# An antibody Fv against acyl carrier protein

Target, an acyl carrier protein from Eubacteriales: MFMFDKVKQLLVEELQIDESEITLDAELSRDLGINSIDLADLILRCEEQFNIEIPEDDANEFITVGDVVNYLESL

Starting antibody Fv: VH: QVQLVQSGAEVKKPGASVKVSCKAFGYTFTDYNMHWVRQAPGQGLEWVGWINPKRGRTNYAQKFQGRVTMTRDTSISTAYMELSRLRSDDTAVYYCARPQEPDYYGFIWGQGTMVTVSS VL: DIQMTQSPSSVSASVGDRVTIACRASESVSKYLNWYQQRPGKAPQLLIYAASNLHSGVPSRFSGSGSGTDFTLTINSLQPEDFATYYCQQILSRPTTFGGGTKLEIK

This is the structural model for those sequences.
């Protein structure tokens, strides 16, 4: 299972994002409607699911779904 | 079967505009972004931008910002790309393309539309 | 933007030869790298997705490898129908970007 598929599943299950709008180049805020509270929730779920810690400086660089996927792939 | 069918070839003078259409078949048009990619003769592939057909939101490559407008008509499952203030180096084949499912499987491509800009 | 550099820009080879085409990304794209084949006058067609997976119907003489920044497309027994230009594409980071292409000419 590719990391994209895992992140997509998190977005659908945790934030109820429409699955058809989730692409690698989709912007978390502008395209998916994720606000700062939603982003914090997403970060916490990523930390829990992957048993990692995501520093605020790193999370601040997340603009697209691809940015999240790329970060998680690099660990 | 997914198919993207584009409008016919266009010949334009510098300074004019061109609008290319891409009609989608075989899937729910609003479920996928529509990308536009161009290819100048003998050259490589250059991404122009995409439109989200459900919401109408667009994302353009910086090079085309201010000159390209992407629209769609969901009632006829058709996407459009309009490029203004044409110059000779805009001569290219323009493709519409839809991401596969999942999108990291690459693109499904239209047949291309040749746009020639000459004086 | 992530720059994709292909080499060589062109290659001449004989039927039966093994041909290797390289693609390098300016930043890691993990495995999110596709290969397309484009025959003259035609739209590109997907050949390989996610670095190494053959698209349905693609002959097994084609293979892809690599991860991160360095990727390779290999044709093990070149056939006359393989005359085409080959492009890599990264689709991890927006905007998606393509390599400059490798034109394969059959001797």
């Amino acid at each position: 299972m590719f990391m994209f598929d895992k992140v997509k599943q998190l977005l659908v299950e945790e934030l109820q994002i429409d699955e058809s709008e989730i692409t690698l180049d989709a912007e978390l805020s502008r395209d998916l409607g994720i606000n700062s509270i939603d982003l914090a929730d997403l970060i916490l779920r990523c930390e829990e699911q992957f048993n990692i810690e995501i520093p605020e400086d790193d999370a601040n660089e997340f603009i697209t779904v691809g940015d999240v996927v790329n970060y998680l792939e690099s660990l | 079967q997914v198919q993207l069918v584009q409008s016919g070839a266009e010949v334009k003078k510098p300074g004019a505009s061109v609008k290319v259409s891409c009609k989608a078949f075989g899937y729910t048009f609003t479920d996928y972004n529509m990308h536009w990619v161009r290819q100048a003769p003998g050259q490589g592939l250059e991404w122009v931008g995409w439109i989200n057909p459900k919401r109408g939101r667009t994302n353009y490559a910086q090079k085309f910002q201010g000159r390209v407008t992407m629209t769609r008509d969901t009632s006829i499952s058709t996407a459009y790309m309009e490029l203004s203030r044409l110059r000779s180096d805009d001569t290219a084949v323009y493709y519409c393309a839809r991401p596969q499912e999942p999108d990291y499987y690459g693109f499904i491509w239209g047949q291309g539309t040749m746009v020639t800009v000459s004086s | 933007d992530i720059q994709m550099t292909q080499s060589p820009s062109s290659v001449s080879a004989s039927v039966g030869d093994r041909v290797t085409i390289a693609c390098r990304a300016s930043e890691s794209v993990s495995k999110y790298l596709n290969w397309y084949q484009q025959r003259p006058g035609k739209a590109p067609q997907l050949l390989i997705y996610a670095a190494s997976n053959l698209h349905s119907g693609v002959p097994s003489r084609f293979s892809g490898s690599g991860s991160g920044t360095d990727f390779t497309l290999t044709i093990n027994s070149l056939q006359p129908e393989d005359f085409a230009t080959y492009y890599c594409q990264q689709i991890l980071s927006r905007p998606t970007t393509f390599g400059g292409g490798t034109k394969l000419e059959i001797k």

The site combines an acidic stretch, from D18 to D31, with the hydrophobic residues F2, F4, L24 and V69 and the nearby helix residue E73. Target residues carry no prefix, while antibody residues are marked H: (heavy) or L: (light) and numbered sequentially along each chain.

All structures and binding outcomes here are computed, not measured. Each mutant is built from and compared with the parent sequence, the best design up to that point.

## CDR-H3 and the neighbouring loops

H:D103 rests against T23 and L24 and hydrogen-bonds to the L24 backbone. L:R94 touches D25 and forms a salt bridge with E27. Is binding impaired by H:D103Y with L:R94S?

Prediction: Yes, severely. The mutant has no reliable pose, and the effects of the two substitutions cannot be separated.

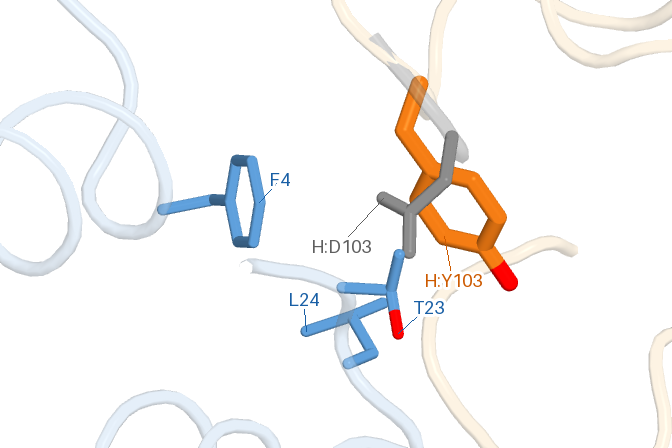
H:D103Y near F4, T23 and L24, with the old side chain gray, the new one orange and target residues blue. Here and below, any dashes link polar atoms that lie close in one sampled model; only those that persist from model to model count as bonds in the text.

H:Y104 lies against F2, F4 and D5, hydrogen-bonding to D5. Is H:Y104R a gain-of-affinity substitution?

Prediction: No, it greatly reduces affinity, and the antibody cannot be placed with confidence. Arginine could in principle pair with D5, but it probably replaces an aromatic ring poorly beside two phenylalanines.

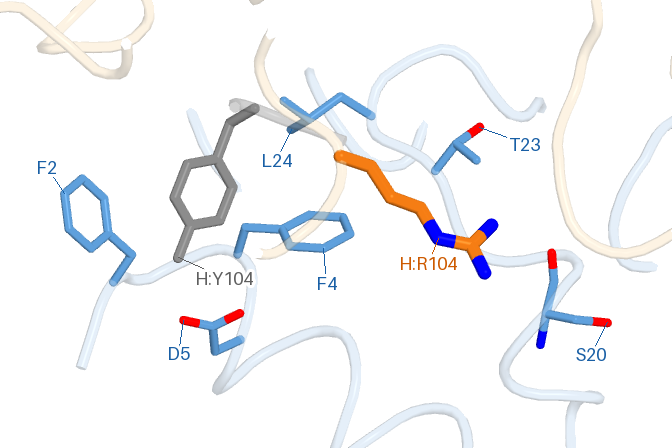
H:Y104R laid onto the parent's pose, near F2, F4 and D5.

Claim: combining H:D103Y, at the T23 and L24 contact, with L:R94P, at the D25 and E27 contact, makes a better binder than the parent sequence. Agree or disagree?

Prediction: Disagree; it binds far worse. No trustworthy pose emerges, so there are no contacts to explain the loss.

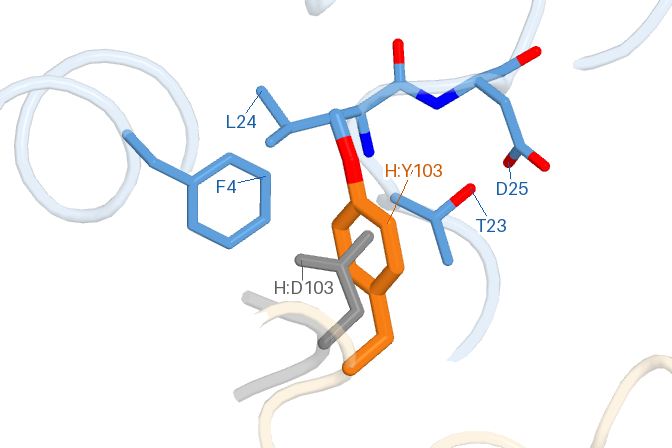
H:D103Y beside F4, T23, L24 and D25.

H:N33 only grazes T23 and D25, while L:R94 touches D25 and pairs with E27. Is binding impaired by H:N33R with L:R94H?

Prediction: Not at all; it is greatly enhanced. H:R33 reaches T23 and hydrogen-bonds to the E21 backbone, while L:H94 stays against D25 without the E27 salt bridge. A long, positive side chain plausibly suits this acidic stretch, but neither substitution can be credited alone. Both enter the parent sequence.

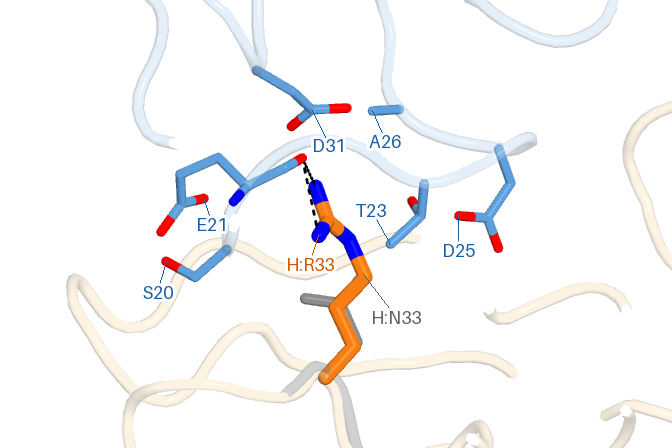
H:N33R among E21, T23, D25 and D31.

## The light chain at the target's two ends

L:K31 leans on F2. Is L:K31Y a gain-of-affinity substitution?

Prediction: Yes, affinity improves. L:Y31 lies against F2 and E73 and hydrogen-bonds to E73 and the M3 backbone. Elsewhere, H:P102 meets F4 and L:L92 meets G66, although L:Y32 leaves F2. Tyrosine probably fits because it offers both a ring for packing and a hydroxyl for polar partners. It is carried forward in the parent sequence.

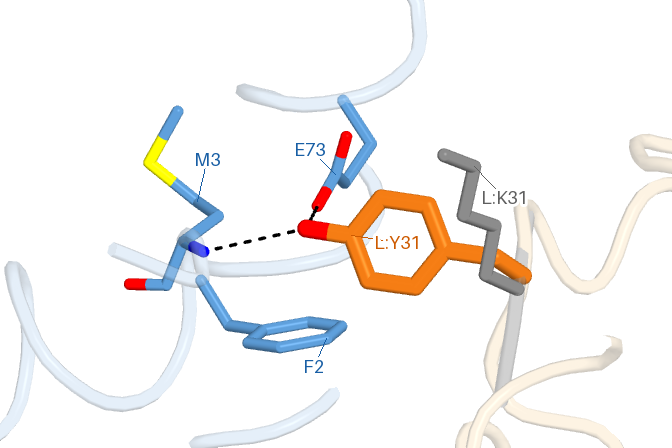
L:K31Y with F2, M3 and E73.

L:S30 touches E73 and hydrogen-bonds to it. Claim: the L:S30P mutant is a better binder than the parent sequence. Agree or disagree?

Prediction: Disagree; it binds worse. Proline still touches E73, and H:R33 gains contact with T23. However, proline cannot donate a hydrogen bond, which is the likely cost.

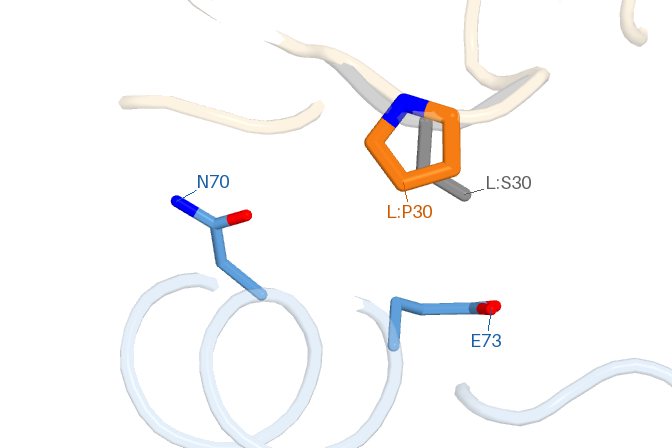
L:S30P near N70 and E73.

Is binding impaired by L:S30G, which puts glycine in place of the same serine partner of E73?

Prediction: Yes, impaired. Glycine makes no lasting target contact, and neighbouring L:Y31 loses its F2 packing and its hydrogen bonds to M3 and E73. Serine may therefore also help position the tyrosine.

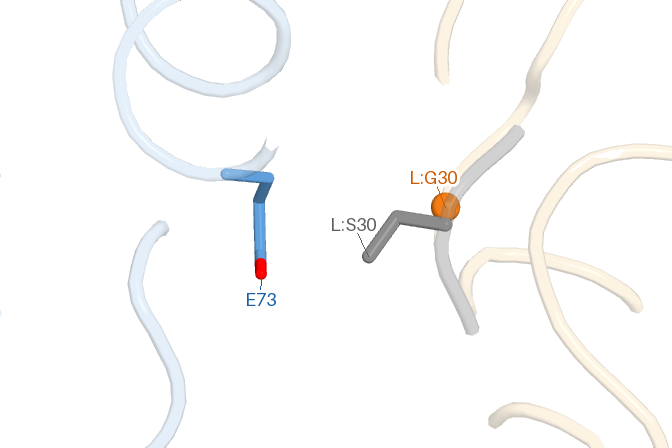
L:S30G beside E73.

L:L92 sits against G66, V69 and N70 on a target helix. Is L:L92N a gain-of-affinity substitution?

Prediction: No, affinity falls sharply. Asparagine hydrogen-bonds to N70 but gives up the packing, and heavy-chain contacts with S20, D25 and D31 are also lost. The new polar bond apparently cannot replace leucine's nonpolar cover.

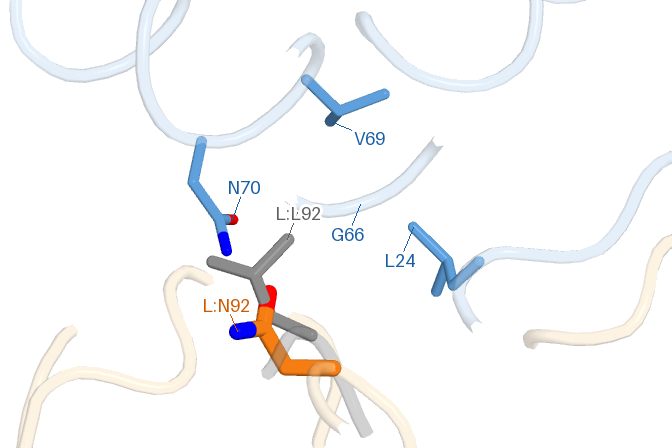
L:L92N with L24, G66, V69 and N70.

## CDR-H1 and the light-chain loops

In the current parent sequence, H:R33 only brushes E21, T23, D25, A26 and D31. Claim: the H:R33Y mutant is a better binder. Agree or disagree?

Prediction: Disagree; it binds far worse. Tyrosine contacts E21 and T23 and bonds to the E21 backbone, and H:R55 and H:R57 make new contacts. Yet H:W50 loses its hydrogen bond to D25, H:K54 its salt bridge to E21, and H:R57 its packing against D31. Removing a positive charge and disturbing these neighbours may outweigh the gains.

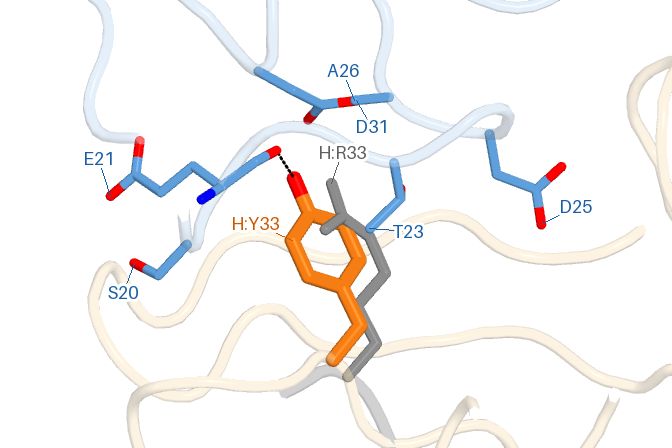
H:R33Y among E21, T23, D25 and D31.

L:A50 contacts F2, and L:I91 scarcely reaches L24. Is binding impaired by L:A50L with L:I91L?

Prediction: Yes, impaired. The leucines meet F2 and L24 respectively, and H:R33 gains a salt bridge with E21, while H:R57 loses its packing against D31. These contacts do not readily explain the decline.

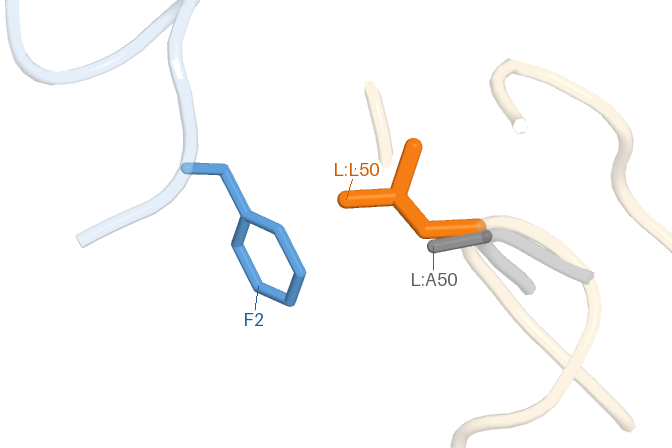
L:A50L next to F2.

L:S30 hydrogen-bonds to E73, and L:L92 covers G66, V69 and N70. Are L:S30R and L:L92M a gain-of-affinity pair?

Prediction: No, together they greatly reduce affinity and leave the pose uncertain. Longer side chains might crowd the helix, but either substitution could be responsible.

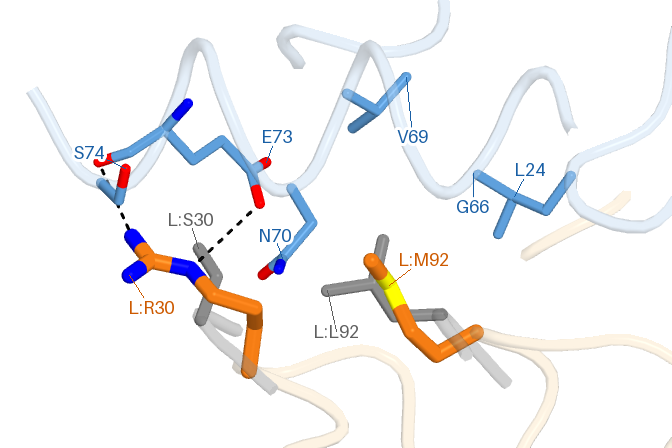
L:L92M and L:S30R near G66, V69, N70 and E73.

## CDR-H2 and CDR-H3 along the acidic stretch

H:D103 touches T23 and L24 and bonds to the L24 backbone, but sits near the like charge of D25. Claim: the H:D103W mutant is a better binder than the parent sequence. Agree or disagree?

Prediction: Disagree; it binds far worse. Tryptophan contacts F4 instead, H:P102 leaves F4, and H:E101 loses its salt bridge with K8. The bulky ring probably unsettles a loop that aspartate helps anchor.

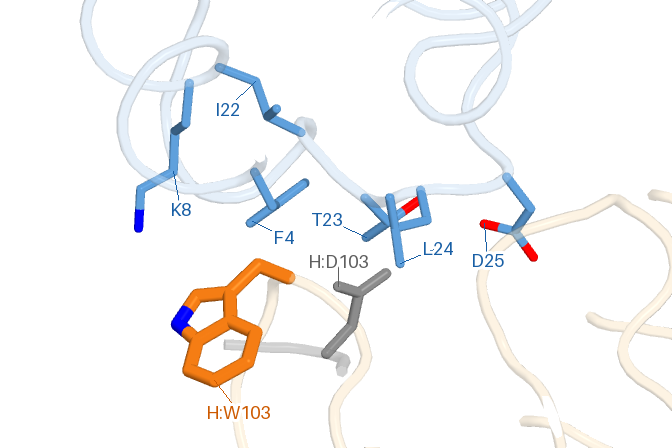
H:D103W with F4, K8, T23 and L24.

H:N52 hydrogen-bonds to E21. Is binding impaired by H:N52R?

Prediction: Yes, severely. Arginine forms a salt bridge with E21 and a hydrogen bond to S20, but H:K54 loses its own bond to S20. Packing by H:R57 on D31 and H:P102 on F4 also disappears. The longer side chain may disrupt its surroundings despite its complementary charge.

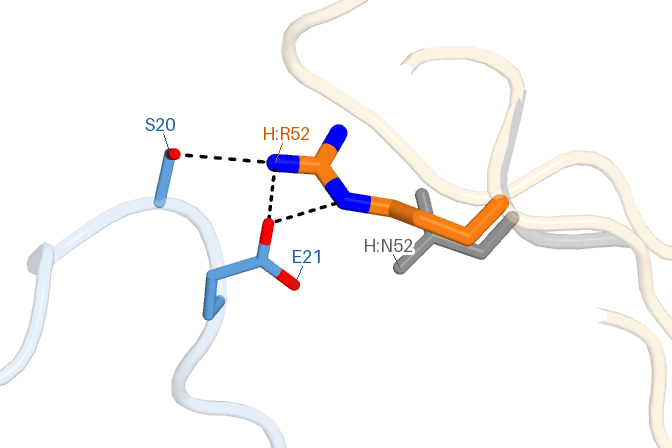
H:N52R beside S20 and E21.

H:D103Y alone replaces the aspartate that contacts T23 and bonds to the L24 backbone. Is it a gain-of-affinity substitution?

Prediction: No, affinity drops steeply. Tyrosine lies against F4, T23 and L24, but the backbone bond is gone and H:P102 leaves F4. Tryptophan shares both losses, suggesting that they matter more than relief of the repulsion from D25.

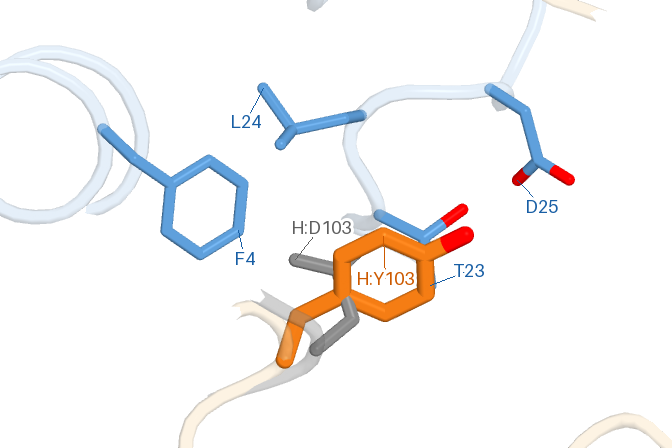
H:D103Y among F4, T23, L24 and D25.

H:R57 lies against R30 and D31, pairing with D31 despite the positive charge of R30, while H:D103 holds the L24 backbone. Claim: H:R57Y with H:D103Y makes a better binder than the parent sequence. Agree or disagree?

Prediction: Disagree; it binds far worse, with no dependable pose. Since H:D103Y is damaging alone, this says little about H:R57Y.

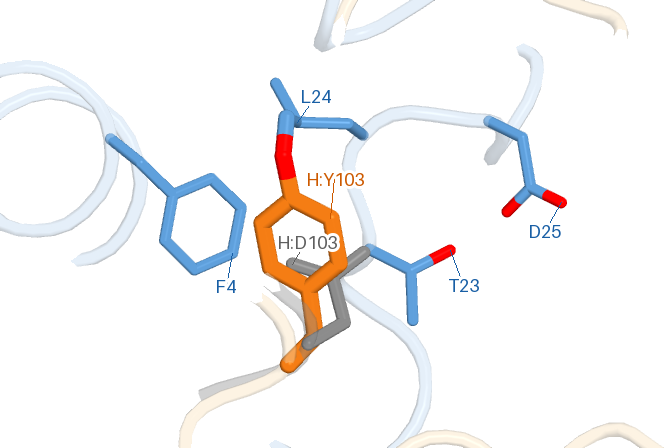
H:D103Y near F4, T23, L24 and D25.

H:R33 skims the acidic stretch, and H:D103 contacts T23 and L24. Is binding impaired by H:R33V with H:D103Y?

Prediction: Yes, greatly, and no convincing pose is found. H:D103Y could account for the loss, leaving the effect of valine unresolved.

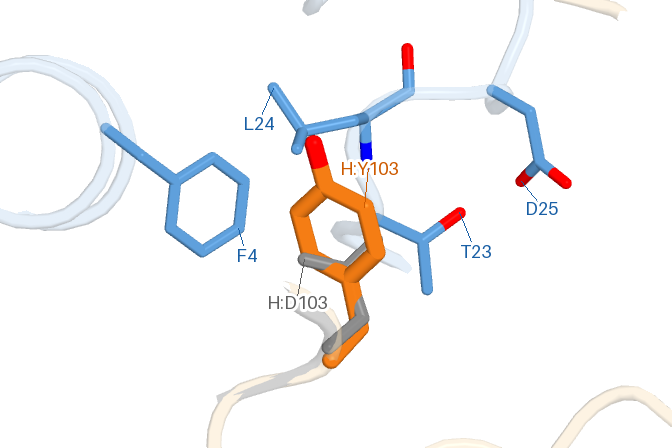
H:D103Y laid onto the parent's pose, near F4, T23, L24 and D25.

H:D103 bonds to the backbone of L24, a residue that L:I91 only grazes. Are H:D103Y and L:I91A a gain-of-affinity pair?

Prediction: No, affinity is much lower and the pose is uncertain. Any room freed by alanine appears insufficient to rescue the tyrosine.

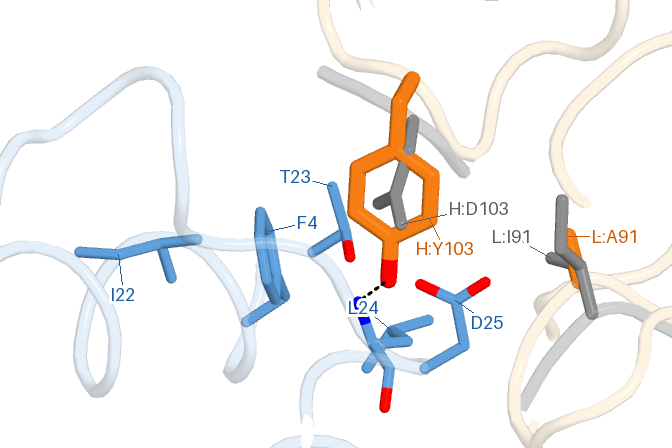
H:D103Y and L:I91A with F4, T23, L24 and D25.

## The whole interface

The best design carries H:N33R, L:K31Y and L:R94H. It is predicted to bind far better than the starting Fv, and its interface is modelled with confidence.

Final sequence: VH: QVQLVQSGAEVKKPGASVKVSCKAFGYTFTDYRMHWVRQAPGQGLEWVGWINPKRGRTNYAQKFQGRVTMTRDTSISTAYMELSRLRSDDTAVYYCARPQEPDYYGFIWGQGTMVTVSS VL: DIQMTQSPSSVSASVGDRVTIACRASESVSYYLNWYQQRPGKAPQLLIYAASNLHSGVPSRFSGSGSGTDFTLTINSLQPEDFATYYCQQILSHPTTFGGGTKLEIK

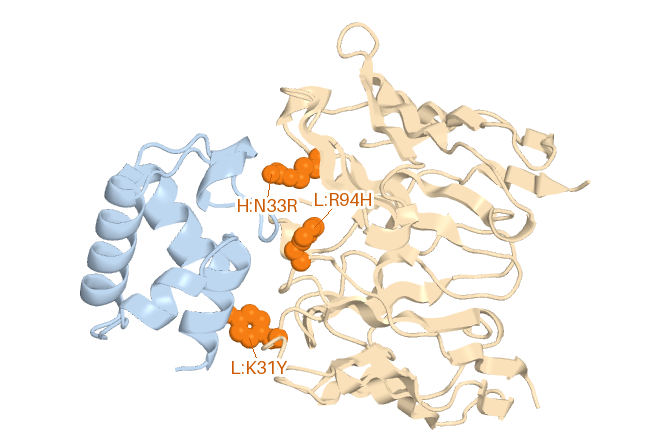
The final complex, with the target pale blue, the binder pale orange and side chains that differ from the start as orange spheres.

Around F2 and F4, the predictions favor aromatic side chains that also hydrogen-bond, as H:Y104, L:Y31 and L:Y32 do. Along the helix from G66 to E73, they favor a small hydrogen-bond donor at L:S30 and a nonpolar side chain at L:L92.

On the acidic stretch, they favor compact polar residues at H:N52 and H:D103, together with the H:R33 and L:H94 pair. H:W50, H:K54 and H:R57 supply further modelled hydrogen bonds and salt bridges, though none is tested alone.

The predictions argue against large rings in place of H:D103, arginine in place of H:N52 or H:Y104, tyrosine in place of H:R33, and giving up the L:S30 hydroxyl or the L:L92 packing. On this target, a new contact or matching charge appears to be worth little if it displaces the contacts around it.